The target was a DUF3421 domain-containing protein from Agaricomycetes, possibly a single domain of it, with the sequence: MEHIGAPGFPQMTPPMPQPHFDQQRAAAPTQQAPSSGFRIPLHSSSAFPQRDLAGPPPCHDLDGSPVYIGSAIFDKSVHPCKIGPHLHVPCSVAYGGSEVGHKGRYDLLPFVPDTMEFVRTSQGRIPAGRRPVEGGYEEDGTPLYHAVGSVNGLKVPGKTGTHLGGCNLSFGGGEHVVRDNYEILCWK

The starting binder was a nanobody of 121 residues: QVQLVESGGGLVQAGGSLRLSCAASGFTLSNSQVYWYRQAPGKEREWVAAINPGGTDTRYADSVKGRFTISRDNAKNTVYLQMNSLKPEDTAVYYCNVWKEIRPFRWEEYWGQGTQVTVSA

A model of the two together, with the target as the first chain:
Amino acid sequence: MEHIGAPGFPQMTPPMPQPHFDQQRAAAPTQQAPSSGFRIPLHSSSAFPQRDLAGPPPCHDLDGSPVYIGSAIFDKSVHPCKIGPHLHVPCSVAYGGSEVGHKGRYDLLPFVPDTMEFVRTSQGRIPAGRRPVEGGYEEDGTPLYHAVGSVNGLKVPGKTGTHLGGCNLSFGGGEHVVRDNYEILCWK
Amino acid sequence: QVQLVESGGGLVQAGGSLRLSCAASGFTLSNSQVYWYRQAPGKEREWVAAINPGGTDTRYADSVKGRFTISRDNAKNTVYLQMNSLKPEDTAVYYCNVWKEIRPFRWEEYWGQGTQVTVSA
């Protein structure tokens, strides 16, 4: 495991706390476990963890290579991302119409079928009665969640949120916006 | 000051057992992810076991599955590694590695100084 503060994090600018709905994490010593799940911190030079730690891949690329779910860490925001260990830059994010490789820190979210599942949704909605796995937040603290959507029949990890009105997926160098019939990751 | 101290290592015969402890002072482990690593002479450091803050998700390297158990006692601010059926190839310095979430998705990493485990044939 690599140390926090490796390349990809600004060291010269004081960080500003992001306001977001995760205030419950600062609660008293008897607080509940974080809604973001068990995460494996990585960065672009990290060896991808062995299967026993990383868990089963939730998705596969065109060539059958495993594809994982994670969160890319930026100075003021955190964005659910795609992780392809076989790719030149393993972590990628949908942004500004493009698939953007992320060379900073990111977290791998192991998929645990016994405790989490993908739930069909549309239009940025959180399915009624369901609790999404927290995947990140915008600079203003607006929550982001993990999504899987279809791009030409291929399941691709990405991000969703009520403010997005759908999900944003990174694939083939582009950003793909899918508004219907995609999935959001929820606790069982 | 913030410290992680491993203890419980020592010399044991093959087939024996040891329980390692990783005790934190200066911060609370209850919301931290904890990993055990080991490093044998002349080898790279390797991952052994991991436990989530709630203790409900535990993971093990293939080489130790069924023999080692990771657990936590948050009231004592301590994580344990119970090592059973020890083999000479388990001989290594064992390290506790803690990832403390200081803000959502922001982590601080801590390492202990290690405890020696020696398993004689």
């Amino acid at each position: 495991m690599e140390h926090i503060g490796a390349p990809g994090f600004p060291q010269m600018t004081p960080p500003m706390p992001q306001p977001h709905f995760d205030q419950q994490r600062a609660a008293a010593p008897t607080q509940q476990a974080p809604s973001s799940g068990f995460r494996i911190p990585l960065h672009s030079s990290s060896a991808f963890p062995q299967r026993d730690l990383a868990g089963p891949p939730p998705c596969h690329d065109l060539d059958g290579s495993p594809v994982y779910i994670g969160s890319a860490i930026f100075d003021k925001s955190v964005h659910p991302c795609k992780i392809g260990p076989h790719l030149h830059v393993p972590c990628s994010v949908a942004y500004g119409g493009s698939e953007v490789g992320h060379k900073g820190r990111y977290d791998l979210l192991p998929f645990v079928p016994d405790t989490m599942e993908f739930v069909r949704t549309s239009q940025g909605r959180i399915p009624a009665g369901r609790r999404p796995v927290e995947g990140g937040y915008e600079e203003d603290g607006t929550p982001l969640y993990h999504a899987v959507g279809s791009v030409n029949g291929l399941k691709v990890p990405g991000k969703t949120g009520t403010h997005l009105g759908g999900c944003n997926l990174s694939f083939g160098g582009g950003e793909h916006v899918v508004r219907d019939n995609y999935e959001i990751l929820c606790w069982k | 000051q913030v410290q992680l101290v491993e203890s419980g290592g020592g010399l044991v015969q093959a087939g024996g057992s040891l329980r390692l402890s990783c005790a934190a002072s200066g911060f609370t482990l209850s919301n931290s992810q904890v990993y055990w690593y080991r490093q044998a002479p002349g080898k790279e450091r390797e991952w052994v076991a991991a436990i989530n803050p709630g203790g409900t998700d535990t993971r093990y390297a293939d080489s130790v599955k069924g023999r080692f158990t990771i657990s936590r006692d948050n009231a004592k601010n301590t994580v344990y590694l119970q090592m059973n059926s020890l083999k000479p190839e388990d001989t290594a310095v064992y390290y506790c590695n803690v990832w403390k979430e200081i803000r959502p998705f922001r982590w601080e990493e801590y390492w202990g100084q290690g405890t020696q485990v020696t398993v004689s044939a």

Residues are numbered sequentially along each chain, not by an antibody scheme. The site centred on a target loop bearing Phe38 and Arg39, which was met by the binder's CDR1 and CDR2. To one side, the binder's framework lay against a target helix carrying Asp52 and Leu53. To the other, CDR3 reached target strands carrying Pro41, Ile73, Val78 and Tyr137. All structures and effects described here came from computation, and none was measured. Each trial was compared with its parent, the best design up to that point.

The first trial combined G54D+R106I. In the binder, Gly54 of CDR2 had no stable contact, while Arg106 of CDR3 lay against target Ile73 and hydrogen-bonded to the backbone of Phe74 and Asp75. Taken together, the mutations were predicted to favor binding, and the variant became the parent. The binder repositioned, with Asp54 still unengaged and Ile106 only grazing target Arg25, Ile73 and Tyr137. The arginine's hydrogen bonds were evidently dispensable, but the contacts did not explain the gain.

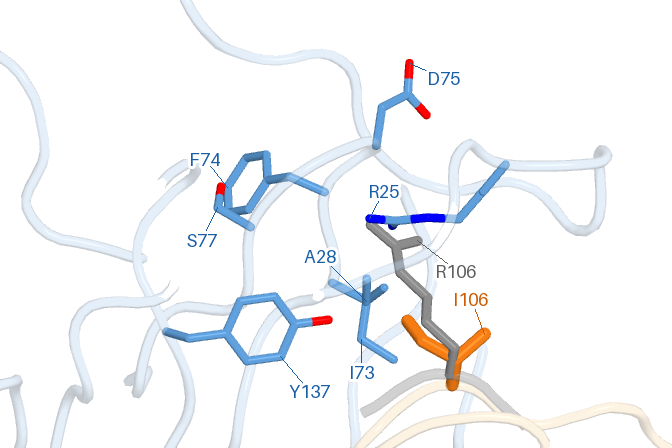
R106I, with the old side chain in gray, the new one in orange and target residues, including Ile73, Phe74 and Asp75, in blue. Throughout, dashed lines are the polar contacts of just the one model drawn; the description keeps to bonds found in a majority of the models.

The second trial was Q33T+P104T. The binder's Gln33, in CDR1, rested on target Phe38 and hydrogen-bonded to the Arg39 backbone, while Pro104, in CDR3, brushed target Pro29, Thr30 and Tyr137. The variant was predicted to bind far less tightly than the parent. It could not be placed reliably on the target. Threonine may be too short to make the glutamine's hydrogen bond, although removing the proline could also have loosened CDR3.

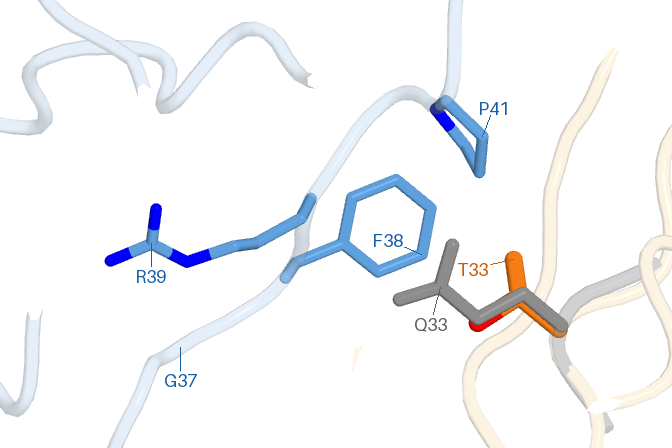
Q33T laid onto the parent's pose, beside target Phe38 and Arg39.

Q33W+F105E altered the binder's Gln33 again, together with Phe105, which sat in a target pocket formed by Ser36, Arg39, Ser71, Val78 and Glu134 to Tyr137. As a result, predicted affinity fell sharply. No dependable binding mode emerged. Tryptophan may have crowded the Phe38 loop, and glutamate would have put a negative charge into a partly nonpolar pocket, but the two effects could not be separated.

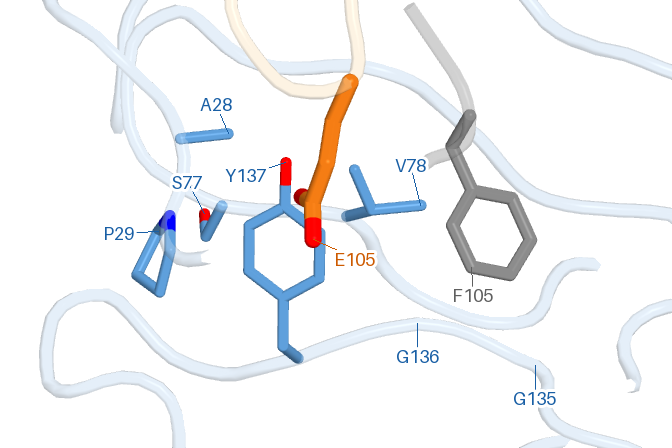
F105E laid onto the parent's pose, near target Val78, Gly135, Gly136 and Tyr137.

Q33M changed only the glutamine that joined the binder to target Phe38 and Arg39. This variant had a lower computed affinity than the parent. Met33 touched both residues but made no hydrogen bond, and in the shifted complex the binder's Phe105 lost target Arg39. Methionine is similar to glutamine in length, so the missing amide was the likely cause.

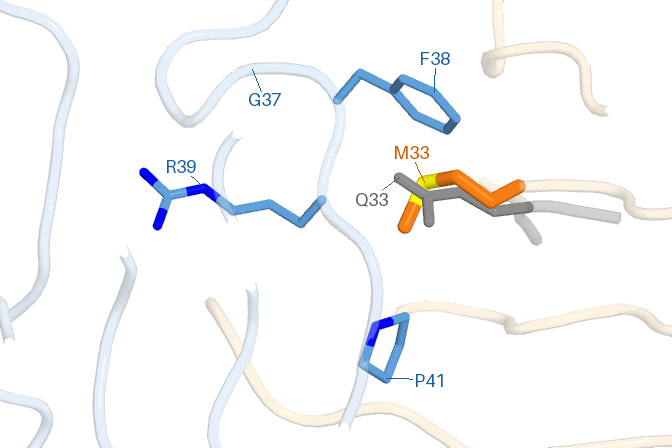
Q33M beside target Gly37, Phe38, Arg39 and Pro41.

I51M replaced a CDR2 residue that only skimmed target Phe38. Taken on its own, it appeared in the model to disfavor binding. Met51 remained just as peripheral, but the binder moved, and its Tyr35 lost both its contact with Phe38 and a hydrogen bond to the target's Arg39 backbone. Ile51 may therefore act indirectly, supporting the residues that face the target.

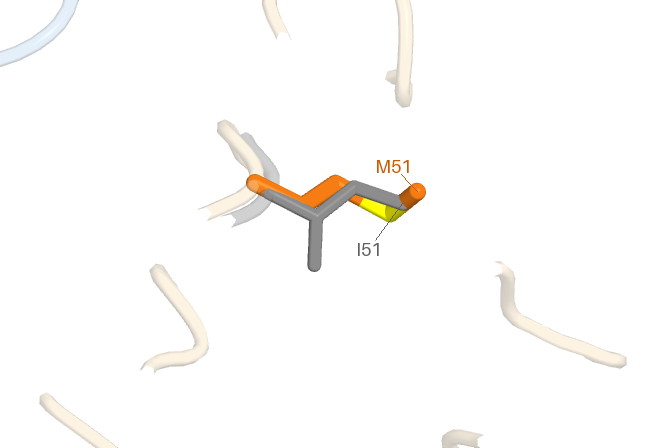
I51M, with the old binder laid onto the new pose and no target residue near enough to be drawn.

P104M removed the CDR3 proline lying at the edge of target Pro29, Thr30 and Tyr137. The resulting complex was predicted to be less tight than the parent's. Met104 reached target Ser36 and Glu134, and the binder's Arg59 gained target Pro110, but its Tyr35 parted from Phe38. New contacts at the rim apparently did not repay a loss at the centre.

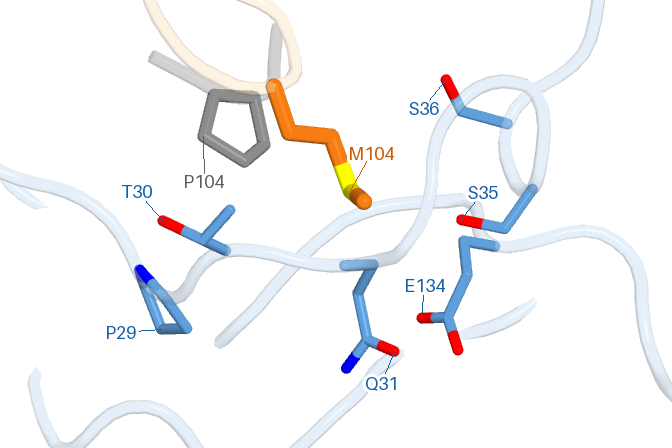
P104M among target Pro29, Thr30, Ser36 and Glu134.

E101L altered a CDR3 glutamate with no lasting contact with the target. With this mutation, predicted affinity increased, and the variant became the parent. The binder settled differently, yet Leu101 made no lasting contact either. The contacts thus offered no explanation, though an effect on the shape or charge of CDR3 was possible.

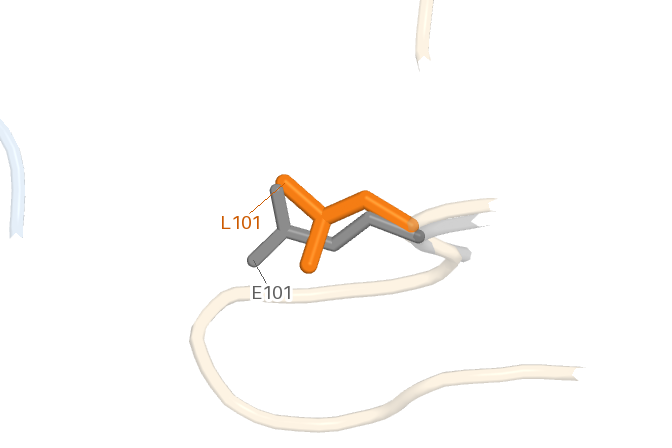
E101L, with the old binder laid onto the new pose and no target residue within drawing range.

The eighth trial paired P53I+W99F. The binder's Pro53, in CDR2, had no regular contact, and Trp99, in CDR3, lay on target Pro41. The computed affinity was higher than the parent's, and both mutations were carried forward. Phe99 kept the contact with Pro41, while Ile53 met target Gln31 and Pro34. As the binder shifted, its Asp57 reached Phe38, and the previously idle Asp54 touched target Ala33 and hydrogen-bonded to its backbone. The broader CDR2 footprint plausibly accounted for the gain, although neither mutation was tested alone.

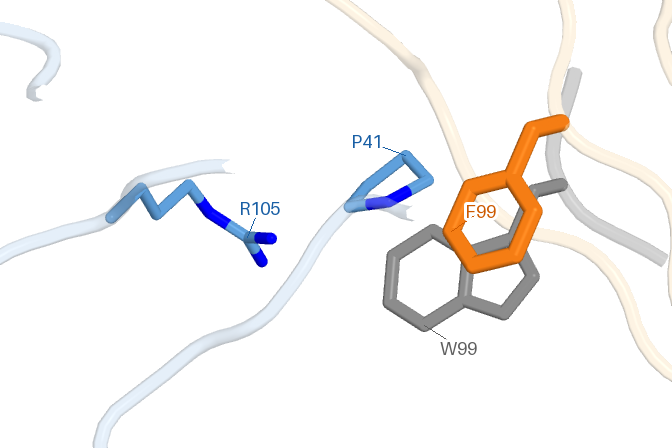
W99F beside target Pro41 and Arg105.

A50D replaced a small CDR2 side chain lying directly against target Phe38. By itself, it was predicted to disfavor binding strongly. The model found no convincing arrangement of the two proteins. Aspartate is larger than alanine and costly to strip of water, so it probably could not be accommodated against the aromatic ring.

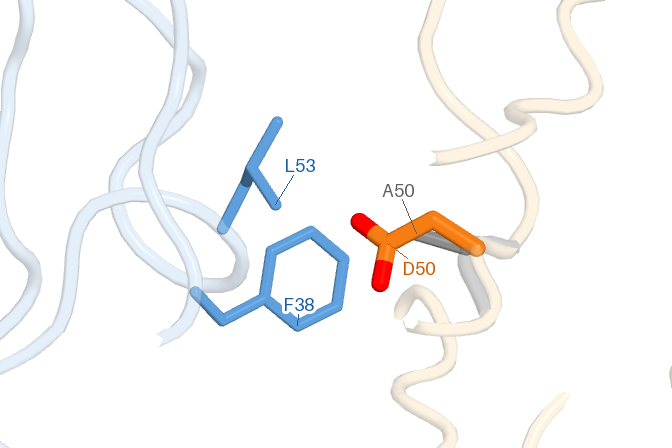
A50D laid onto the parent's pose, next to target Phe38 and Leu53.

Y35E+F105I exchanged two aromatic residues of the binder. Tyr35, in CDR1, contacted target Phe38 and Leu53 and hydrogen-bonded to the Arg39 backbone, while Phe105 filled the pocket around target Val78. The variant was expected to bind much less tightly than the parent. Its position on the target was left uncertain. Glutamate would have set a charge against two hydrophobic side chains, and isoleucine may have fitted the pocket poorly; either could have contributed.

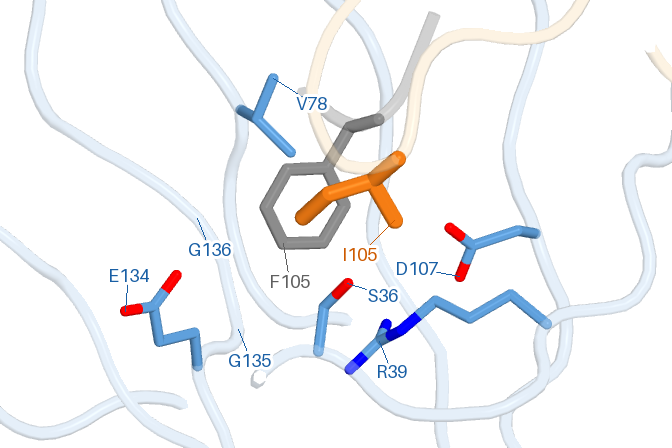
F105I laid onto the parent's pose, among target Ser36, Arg39, Val78 and Gly135.

R59Q+F105G shortened the binder's Arg59, a CDR2 residue then resting on target Phe38, and removed the ring of Phe105 from its pocket. In consequence, modelled affinity dropped steeply. Again no trustworthy complex was obtained. Glycine would have left the pocket empty and the loop more flexible, but the loss of arginine beside Phe38 may also have mattered.

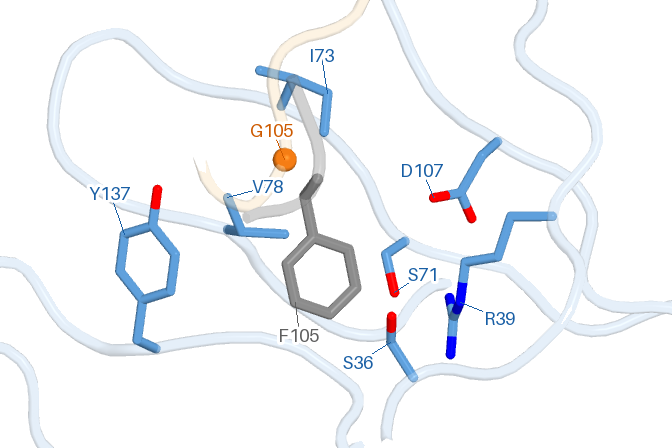
F105G laid onto the parent's pose, with target Arg39, Ser71, Val78 and Tyr137.

F105L changed only the binder's pocket residue, which spanned target Ser36, Arg39, Ser71, Val78 and Gly135 to Tyr137. Predicted affinity for this variant was lower than for the parent. Leu105 kept Ser36, Arg39, Val78 and Gly135 but lost Ser71, Gly136 and Tyr137. The binder shifted, its Pro104 backbone forming a hydrogen bond with target Tyr137 and its Ile106 meeting target Ile73. Leucine seemed to fill the pocket less completely, and these adjustments did not compensate.

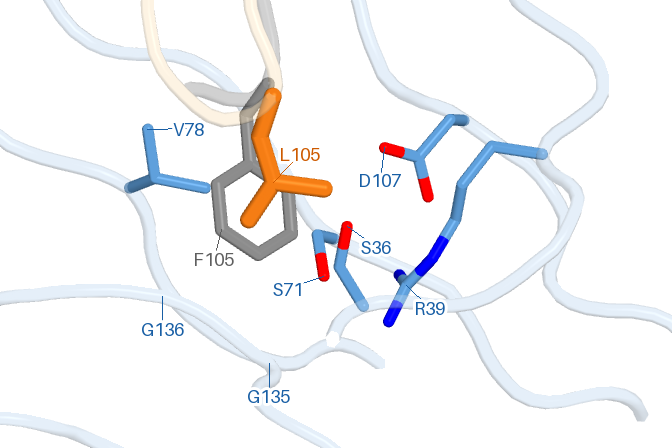
F105L among target Ser36, Arg39, Ser71, Val78 and Gly135.

D57E lengthened an acidic CDR2 residue that bordered target Phe38. Considered alone, it appeared binding-neutral in the prediction, and the parent was retained. Glu57 still touched Phe38. After some movement, the binder's Trp47 and Arg59 gained target Gln50 and Pro110, respectively, while its Tyr35 lost Phe38. These changes may have roughly cancelled.

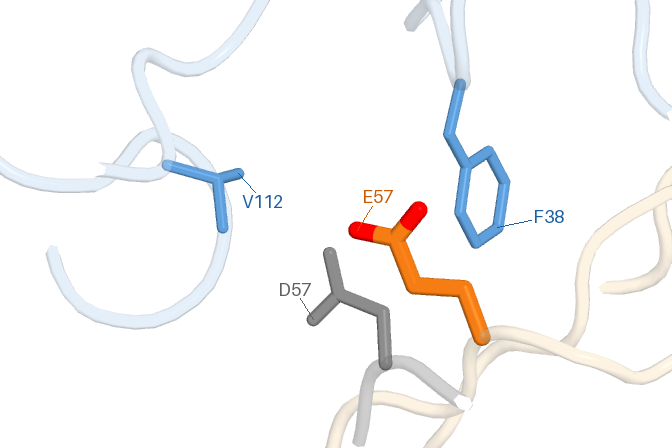
D57E near target Phe38 and Val112.

I51Y put an aromatic ring in place of the binder's isoleucine at the fringe of target Phe38. The modelled complex was weaker than that of the parent. Tyr51 had no persistent target contact, and the displaced binder lost the contact between its Ile53 and target Gln31. As with methionine, replacing this branched residue seemed to disturb the placement of other side chains.

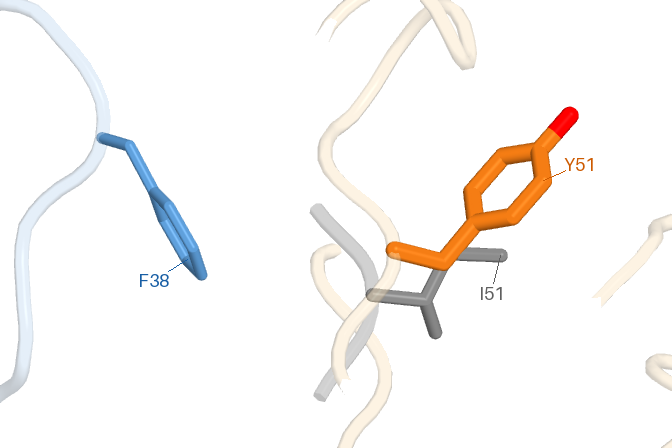
I51Y with target Phe38.

N31I+D57T altered the binder's Asn31, an unengaged CDR1 residue, and Asp57, beside target Phe38. Following these mutations, predicted affinity decreased. Ile31 made only glancing contact with target Gln31, and Thr57 stayed on Phe38. In the new orientation, the binder's Trp47 gained target Gln50, and its Arg59 hydrogen-bonded to the backbone of target Asp52 and Leu53. These added contacts did not explain the decline, which could not be assigned to either mutation.

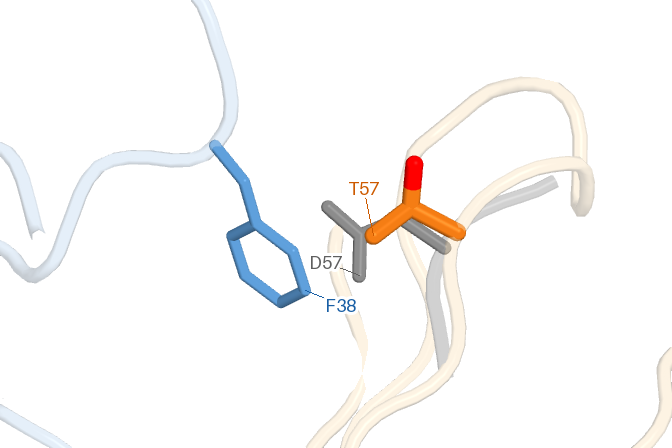
D57T beside target Phe38.

Q33M+Y35E replaced both CDR1 residues that held target Phe38 and hydrogen-bonded to the Arg39 backbone. The variant's computed affinity was far below the parent's. No well-defined complex was predicted. Q33M alone had been less damaging in an earlier parent, and both variants containing Y35E fared very poorly, which suggested that the glutamate added substantially to the loss.

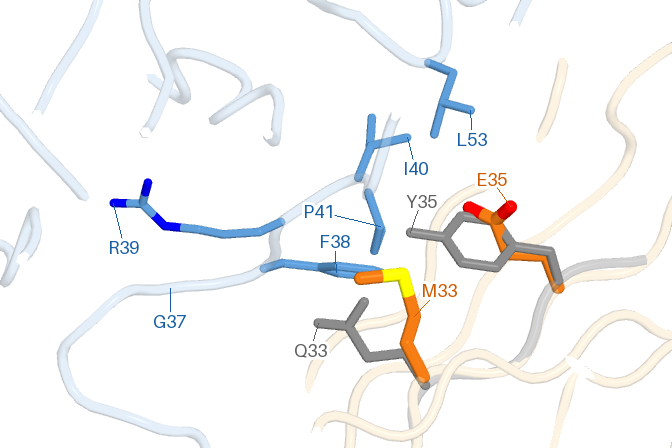
Q33M+Y35E laid onto the parent's pose, near target Phe38, Arg39, Pro41 and Leu53.

I53V trimmed the CDR2 isoleucine that contacted target Gln31 and Pro34. On its own, it was predicted to leave binding about unchanged, and it was not adopted. Val53 touched target Ala33 instead, and with the binder repositioned, its Asn31 met target Gln31 and its Trp111 met target Pro10. This stretch of target loop seemed able to accept either branched hydrophobic residue.

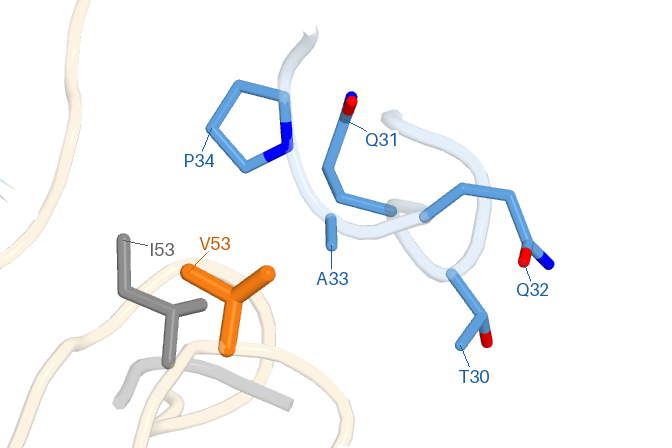
I53V along target Gln31, Gln32, Ala33 and Pro34.

P104E+F105K introduced opposite charges into CDR3, where Pro104 had lightly touched target Tyr137 and Phe105 had occupied the pocket. The variant was predicted to bind about as tightly as the parent, which was kept. Glu104 lay against Tyr137, Lys105 contacted target Ile73 and Val78, and the binder's Ile106 and Trp107 engaged target Arg105, the latter through a backbone hydrogen bond. The binder's Trp47 also gained target Gln50. However, its Tyr35 lost the bond to target Arg39, Ala50 lost Phe38, and Ile53 lost Gln31. A rearranged interface could apparently make up for the missing phenylalanine, at least with this pair of mutations.

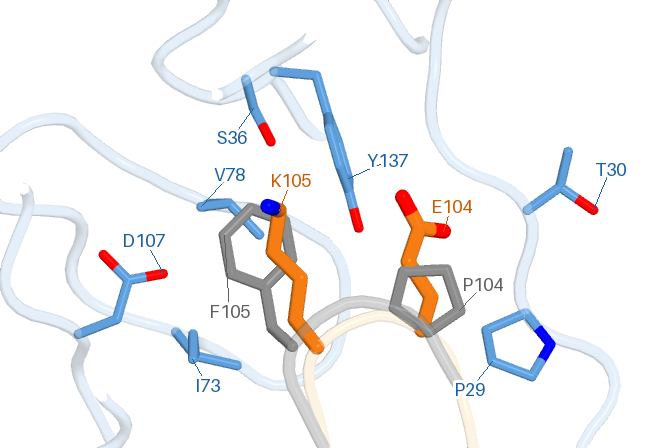
P104E+F105K, with the old binder laid onto the new pose, near target Ile73, Val78 and Tyr137.

The best design overall was the product of the eighth trial, carrying P53I+G54D+W99F+E101L+R106I. It was predicted to bind far better than the starting nanobody, through a confidently modelled interface.

Its sequence was: QVQLVESGGGLVQAGGSLRLSCAASGFTLSNSQVYWYRQAPGKEREWVAAINIDGTDTRYADSVKGRFTISRDNAKNTVYLQMNSLKPEDTAVYYCNVFKLIRPFIWEEYWGQGTQVTVSA

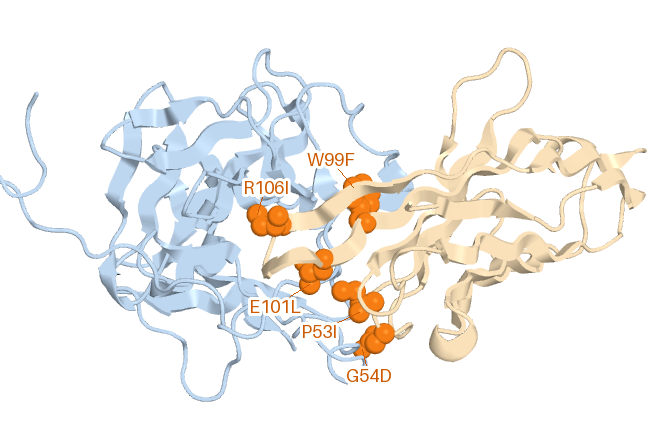
The final complex, with the target in pale blue, the binder in pale orange and the side chains that differ from the start as orange spheres.

Overall, the predictions favored a binder that enclosed target Phe38 and hydrogen-bonded to the neighbouring Arg39 backbone. The binder's Gln33 and Tyr35 did both, helped by a small, nonpolar Ala50 against the ring and by Asn52, Asp57 and Arg59 around it. Ile51 was preferred to methionine or tyrosine despite its slight contact. At the edge of the site, isoleucine or valine suited position 53, Asp54 bonded to the target's Ala33 backbone, and either acidic residue served at 57. In CDR3, the predictions favored phenylalanine at 105 for the pocket around target Val78, matched only by the rearranged Glu104 and Lys105 pair. Aromatic residues at 99 and 107 covered target Pro41, and leucine was preferred to glutamate at 101. The changes to avoid, by these predictions, were an acidic residue at 50 and probably at 35, loss of the amide at 33, a smaller aliphatic residue at 105, and peripheral contacts gained at the expense of the hold on Phe38.